Researcher: The target is pyrroloquinoline quinone biosynthesis protein PqqD, from the Terrabacteria group: MGWTRSSTPRLARGVRLRWDPGRGRHLLLLPERVVVLNETAGAILELCDGERPVSDVVREMEARYGARGIESDVLEFLERMNEEGWIT

The starting nanobody, numbered sequentially, is: QVQLVESGGGLVQAGGSLRLSCAASGFTFSTKNMHWYRQAPGKEREWVAAINAADGRTHYADSVKGRFTISRDNAKNTVYLQMNSLKPEDTAVYYCNVLLVSPDYNFYHYWGQGTQVTVSS

The two are predicted to dock like this:
């Protein structure tokens, strides 16, 4: 685990995030497949721009849910994406 | 499979107290943040409280702060909501919630069936 609240995640090379208006979902475009993301996963990855720290990603997601205390949930999601090589 | 089962709801007079429980299974409970939400008739579901697994910190919506206390018992895989000084505005179905990353790489809210709390004036 190397992710902290100050990390600035971005999509890895060859990985793209695209909005599909037909499904109303983000698609994660990988070299050899596509992952259909739900609204929460798509929102988090849309904020991964290489400049925004995780703490700001968390703040924006907390505002969306009207909730607090989700930092470790977001970090777990990002760690899973990093384990797959989809974010850096 | 993830299961969350709420209990402890009921009818109570304003100013009274209730304690809700949520029994959890299908994930490693001790490492996950747990949340309570509620939904009043005709309104959207709103967040009520959270308890973090790592540091035990608790968080509350402003409307319940000072009256509600969230707690957990990792030995019983159970999260609690102690509700004191209840008001008619607290009338709602209360839901236990956990947010997990699934094998399909999505980030899901998992919900229980809910338990009804009705506060009469």
């Amino acid at each position: 685990m190397g992710w902290t609240r100050s990390s600035t995640p971005r999509l890895a090379r060859g990985v793209r995030l695209r909005w599909d208006p037909g499904r109303g979902r983000h698609l994660l475009l990988l070299p050899e497949r596509v992952v259909v993301l739900n609204e929460t996963a798509g929102a988090i990855l849309e904020l991964c721009d290489g400049e925004r720290p995780v703490s700001d990603v968390v703040r924006e997601m907390e505002a969306r849910y009207g909730a607090r205390g989700i930092e470790s949930d977001v970090l777990e999601f990002l760690e899973r994406m990093n384990e797959e090589g989809w974010i850096t | 499979q993830v299961q969350l089962v709420e209990s402890g709801g009921g009818l109570v007079q304003a100013g009274g107290s209730l304690r809700l429980s949520c029994a959890a299974s299908g994930f490693t409970f001790s490492t996950k943040n747990m949340h309570w939400y509620r939904q009043a008739p005709g309104k959207e579901r709103e967040w009520v409280a959270a308890i973090n697994a790592a540091d035990g910190r608790t968080h509350y919506a402003d409307s319940v702060k000072g009256r509600f206390t969230i707690s957990r018992d990792n030995a019983k895989n159970t999260v609690y909501l102690q509700m004191n000084s209840l008001k008619p505005e607290d009338t709602a179905v209360y839901y236990c919630n956990v947010l997990l990353v699934s094998p399909d790489y999505n980030f899901y809210h998992y919900w229980g069936q809910g338990t009804q709390v009705t506060v009469s004036s």

All structures and binding effects here are computed from modelled interfaces, not measured.

What does K32R/F107L do to the nanobody?

Modeller: In CDR1, K32 forms a salt bridge with target E76. In CDR3, F107 lies against target T40, A41, I44, D73 and F77, and its backbone hydrogen-bonds to N38. Predicted affinity rises, making this design the parent for subsequent changes. R32 keeps the bridge, L107 keeps target N38, T40 and F77, and binder Y105 gains contact with target V35. Leucine may fit more comfortably, but neither change can be credited alone.

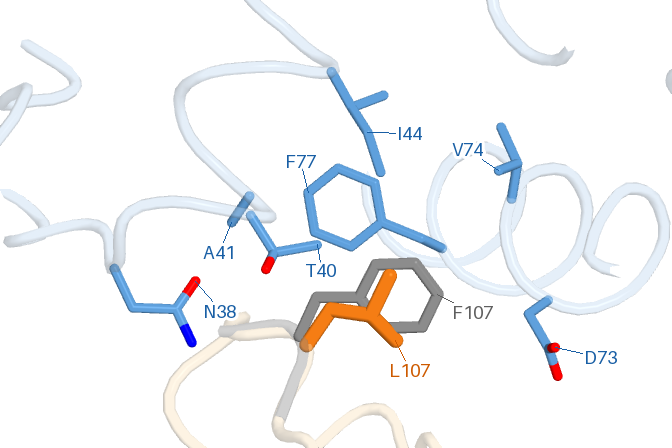
F107L near target N38, T40, I44 and F77, with the old side chain gray, the new one orange and target residues blue. The close-ups each come from a single predicted structure, whose polar contacts are dashed; a bond that most other predictions lack is treated as absent in the text.

Researcher: What about L107T, at that same contact with target N38, T40 and F77?

Modeller: The design is far less likely to bind, by the model, and has no reliable placement on the target. Threonine is probably too short and polar to cover F77 as leucine does.

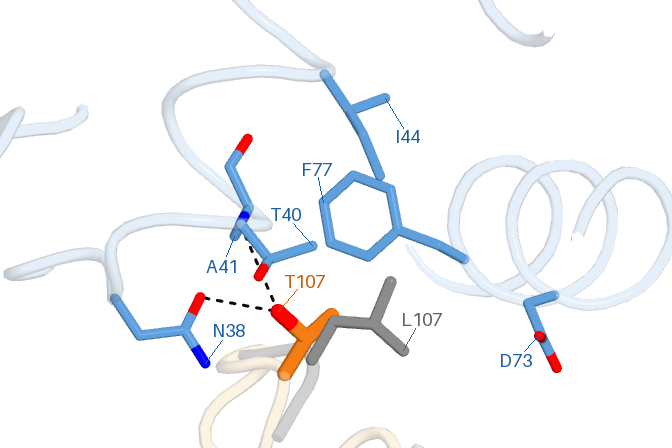
L107T beside target N38, T40 and F77.

Researcher: And Y105W, also in CDR3?

Modeller: Y105 rests against target V35, R80, M81, E84 and W86, hydrogen-bonding to E84. With tryptophan, the nanobody is predicted to bind worse. The E84 bond survives, while contact with target R80 gives way to R33. The larger ring may sit less well against the helix.

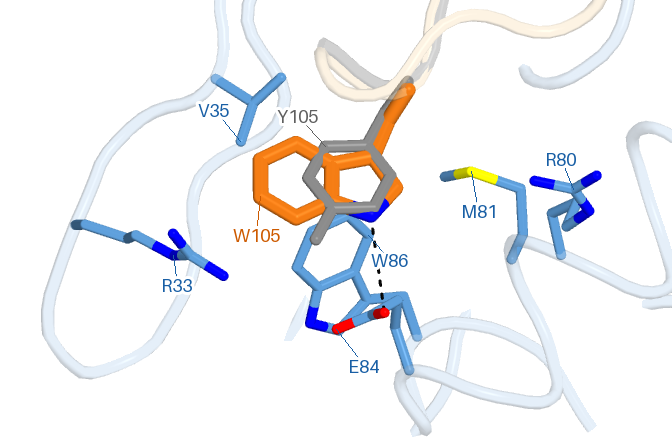
Y105W among target R33, V35, R80, M81, E84 and W86.

Researcher: What happens next door with N106D?

Modeller: N106 hydrogen-bonds to the target backbone at V36 and N38, and touches L37 and N38. Predicted affinity falls sharply, and no convincing complex emerges. Aspartate is similar in shape but charged and unable to donate hydrogen bonds, which suggests that this loop needs the amide.

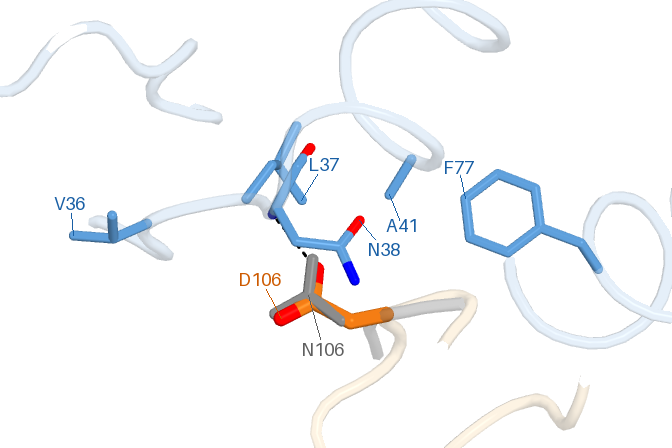
N106D beside target V36, L37 and N38.

Researcher: How does H59K/Y105R fare?

Modeller: H59, in CDR2, leans on target R68 and G69, while Y105 occupies the patch around target M81, E84 and W86. The pair is predicted to bind much worse. The binding arrangement is too uncertain to show contacts, and this design alone cannot separate the two effects.

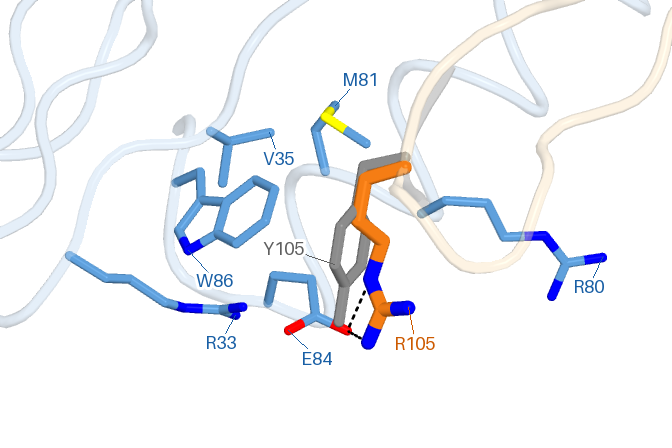
Y105R near target V35, M81, E84 and W86.

Researcher: What if N106R replaces the asparagine bonded to the backbone of target V36 and N38?

Modeller: By the model, binding becomes far less likely, with no dependable geometry. Both charges fare poorly here, so the likely requirement is a short, neutral side chain that matches those backbone groups.

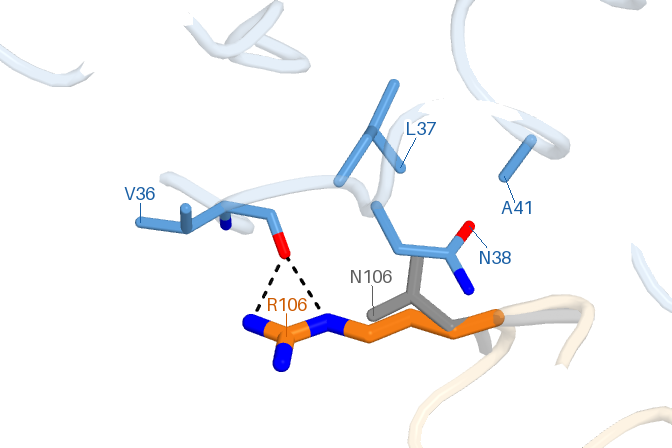
N106R beside target V36, L37 and N38.

Researcher: What does T31K do in CDR1?

Modeller: T31 has no consistent contact with the target. Predicted affinity is essentially unchanged, so the parent stays. Lysine finds no lasting partner either, presumably because the position lies outside the interface.

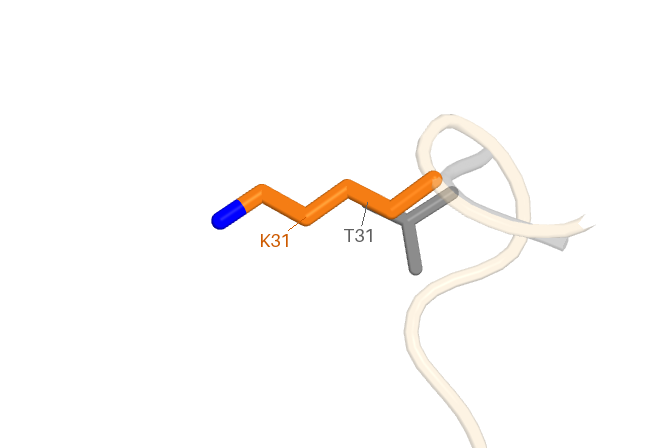
T31K, with no target residue close enough to draw.

Researcher: And Y105R by itself, at the patch formed by target V35, R80, M81, E84 and W86?

Modeller: Predicted affinity falls. Arginine forms a salt bridge with E84 and still touches W86, but loses V35, R80 and M81. The charge pair apparently cannot replace the ring's packing. The loss is smaller than with H59K/Y105R, suggesting that H59K adds harm in that pair.

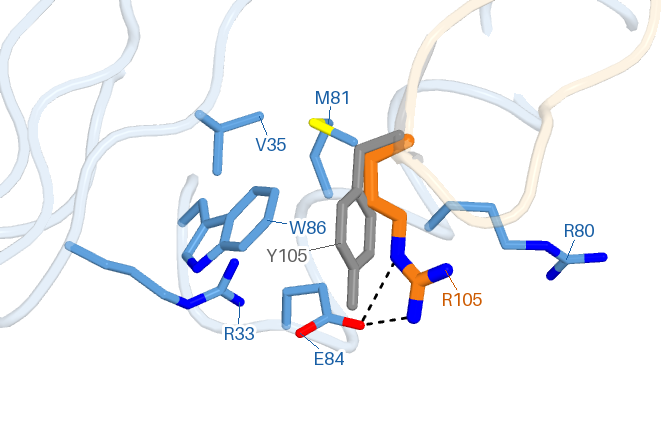
Y105R among target V35, R80, M81, E84 and W86.

Researcher: How about N33K in CDR1?

Modeller: N33 hydrogen-bonds to target S72, D73 and the backbone of G69. The lysine design is predicted to bind far worse and cannot be placed with confidence. Although D73 offers an opposite charge, lysine is probably too long to reproduce this compact network.

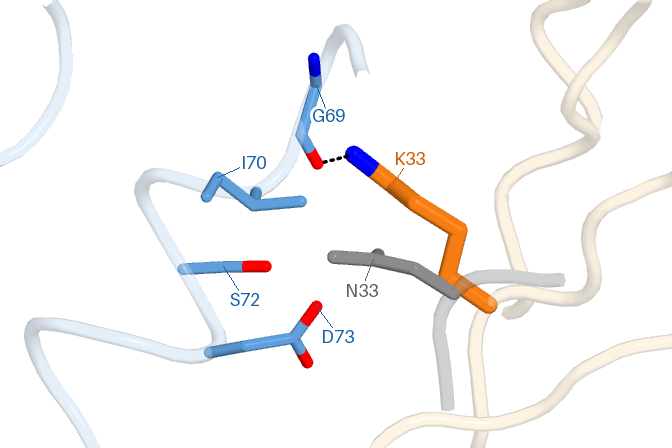
N33K near target G69, S72 and D73.

Researcher: What comes of N52D/N106L?

Modeller: N52, in CDR2, only grazes target G69 and S72, while N106 holds the target backbone at V36 and N38. There is a steep fall in predicted affinity, and no trustworthy bound structure. Leucine's side chain cannot hydrogen-bond, which fits the other results at 106, but N52D could also contribute.

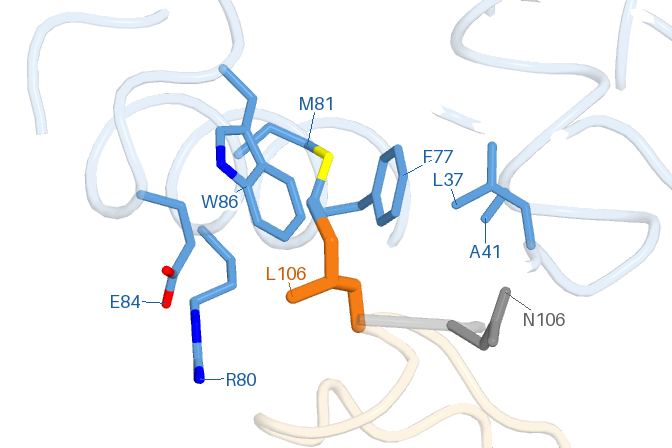
N106L near target L37, A41, F77 and M81.

Researcher: And Y108N in CDR3?

Modeller: Y108 just brushes target N38. This design is more likely to bind, by the model, and becomes the parent. N108 hydrogen-bonds to N38, so the gain plausibly comes from exchanging a little-used ring for a specific polar contact.

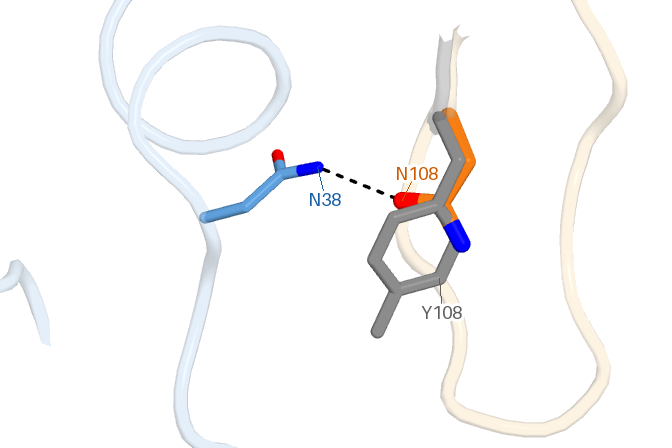
Y108N beside target N38.

Researcher: What does L99F do on that parent?

Modeller: L99, in CDR3, sits against target D73. With phenylalanine, predicted affinity falls a long way. The ring still touches D73, so the contacts do not explain the loss, though its shape may be awkward here.

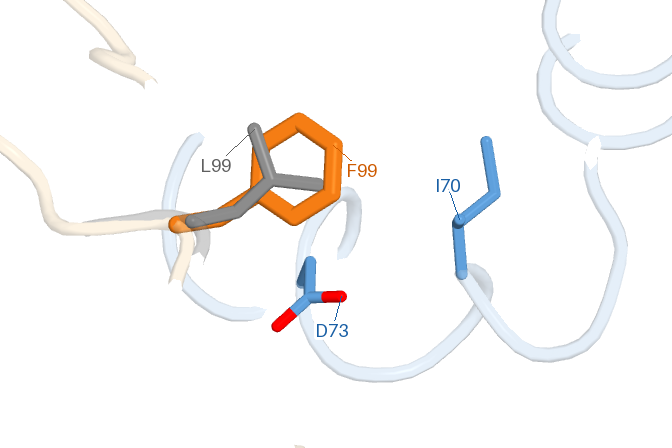
L99F near target I70 and D73.

Researcher: And going smaller against target D73, with L99S?

Modeller: That is predicted to bind much worse too. Serine hardly reaches D73. Together, these changes suggest that the space suits a medium-sized aliphatic side chain.

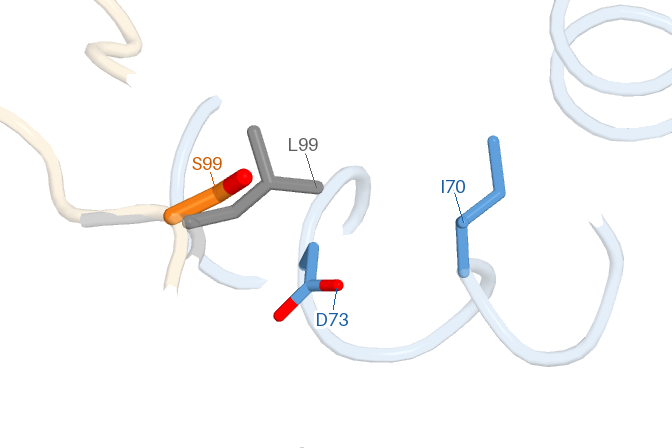
L99S near target I70 and D73.

Researcher: What about N33M, where asparagine bonds to target G69, S72 and D73?

Modeller: The model makes this design far less likely to bind. Methionine touches G69 but loses the hydrogen bonds. As with lysine, the probable cost is the closely fitted polar network.

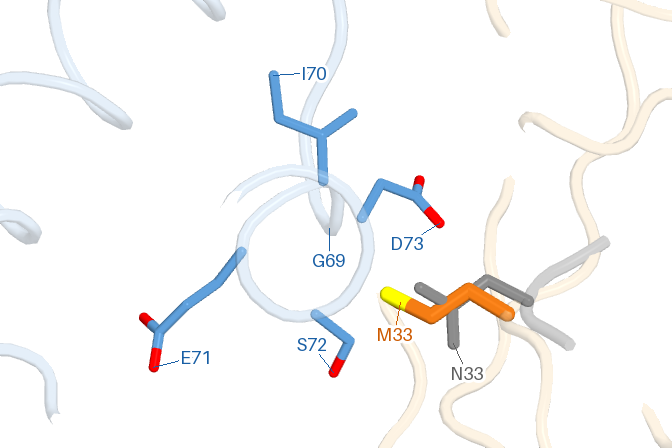
N33M beside target G69, S72 and D73.

Researcher: How does V101Y fare in CDR3?

Modeller: V101 contacts E76, F77 and R80 on a target helix. The design is predicted to bind better and is carried forward as the parent. Tyrosine keeps F77 and R80 and trades E76 for M81, perhaps covering more of the helix's nonpolar surface. Binder R32 also now lies near target R80, a potentially repulsive pairing.

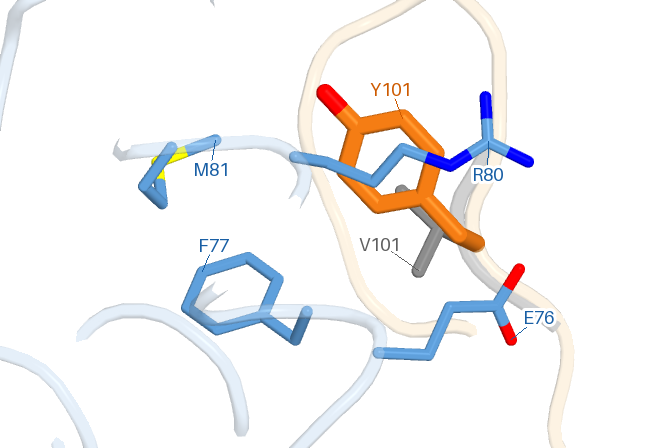
V101Y against target E76, F77, R80 and M81.

Researcher: What happens with L107Y?

Modeller: L107 touches target T40 and F77, with its backbone bonded to N38. Predicted affinity falls steeply. Yet tyrosine keeps those contacts and adds hydrogen bonds to the side chain and backbone of target D73, against which binder N33 now also rests. The contacts alone do not explain the result. Crowding, or the cost of burying a hydroxyl, may outweigh the new bonds.

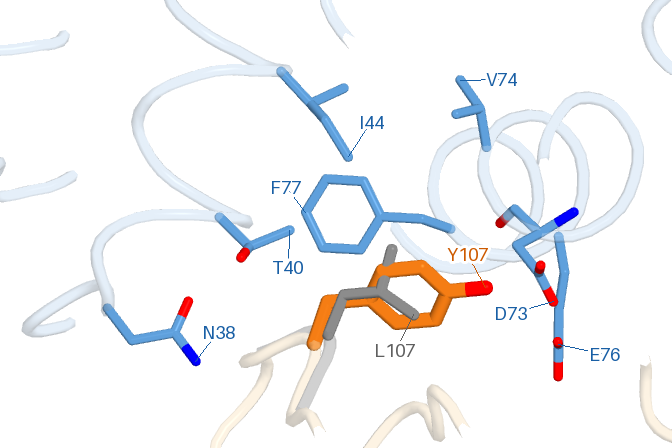
L107Y among target N38, T40, D73 and F77.

Researcher: And T31R, where threonine has no regular target partner?

Modeller: It is predicted to bind about as well as the parent, which is retained. Like lysine, arginine makes no persistent contact, so its charge probably has little to act on.

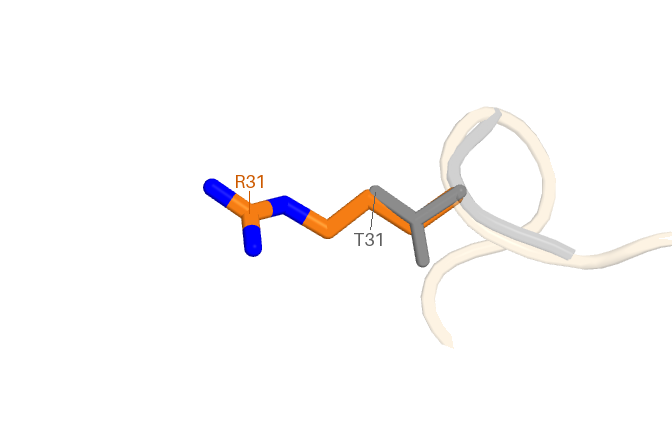
T31R, with no target residue close enough to draw.

Researcher: Which design comes out best overall?

Modeller: K32R/V101Y/F107L/Y108N, which has a confidently modelled interface and is predicted to bind far better than the starting nanobody.

Its sequence is: QVQLVESGGGLVQAGGSLRLSCAASGFTFSTRNMHWYRQAPGKEREWVAAINAADGRTHYADSVKGRFTISRDNAKNTVYLQMNSLKPEDTAVYYCNVLLYSPDYNLNHYWGQGTQVTVSS

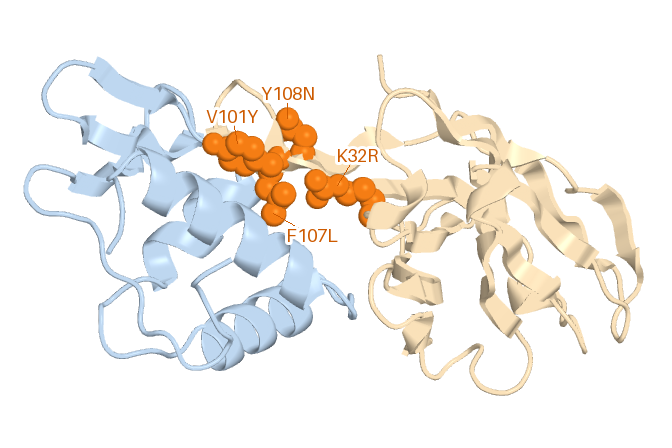
The final complex, with the target pale blue, the binder pale orange and the K32R/V101Y/F107L/Y108N side chains as orange spheres.

Researcher: What does this target want from a binder?

Modeller: The predictions favor a CDR3 that combines fitted packing with short amides. Tyrosines at 101 and 105 cover the target surface around F77, M81 and W86. Leucine suits 99, against target D73, and 107, against target T40 and F77. Asparagines at 106 and 108 hydrogen-bond to the target's V36 to N38 stretch.

Outside CDR3, they favor asparagine at 33 for target G69, S72 and D73. The best design also keeps a positive charge at 32 facing target E76, while binder H59 and framework W47 and Y60 meet the target loop around R68.

They argue against charge at 106, long side chains at 33, tryptophan or arginine at 105, and exchanging either leucine for a small polar residue or the rings tried. Positive charge at 31 makes no clear difference. An added salt bridge or hydrogen bond is not enough by itself, and the predictions seem to favor one only when the side chain also fits.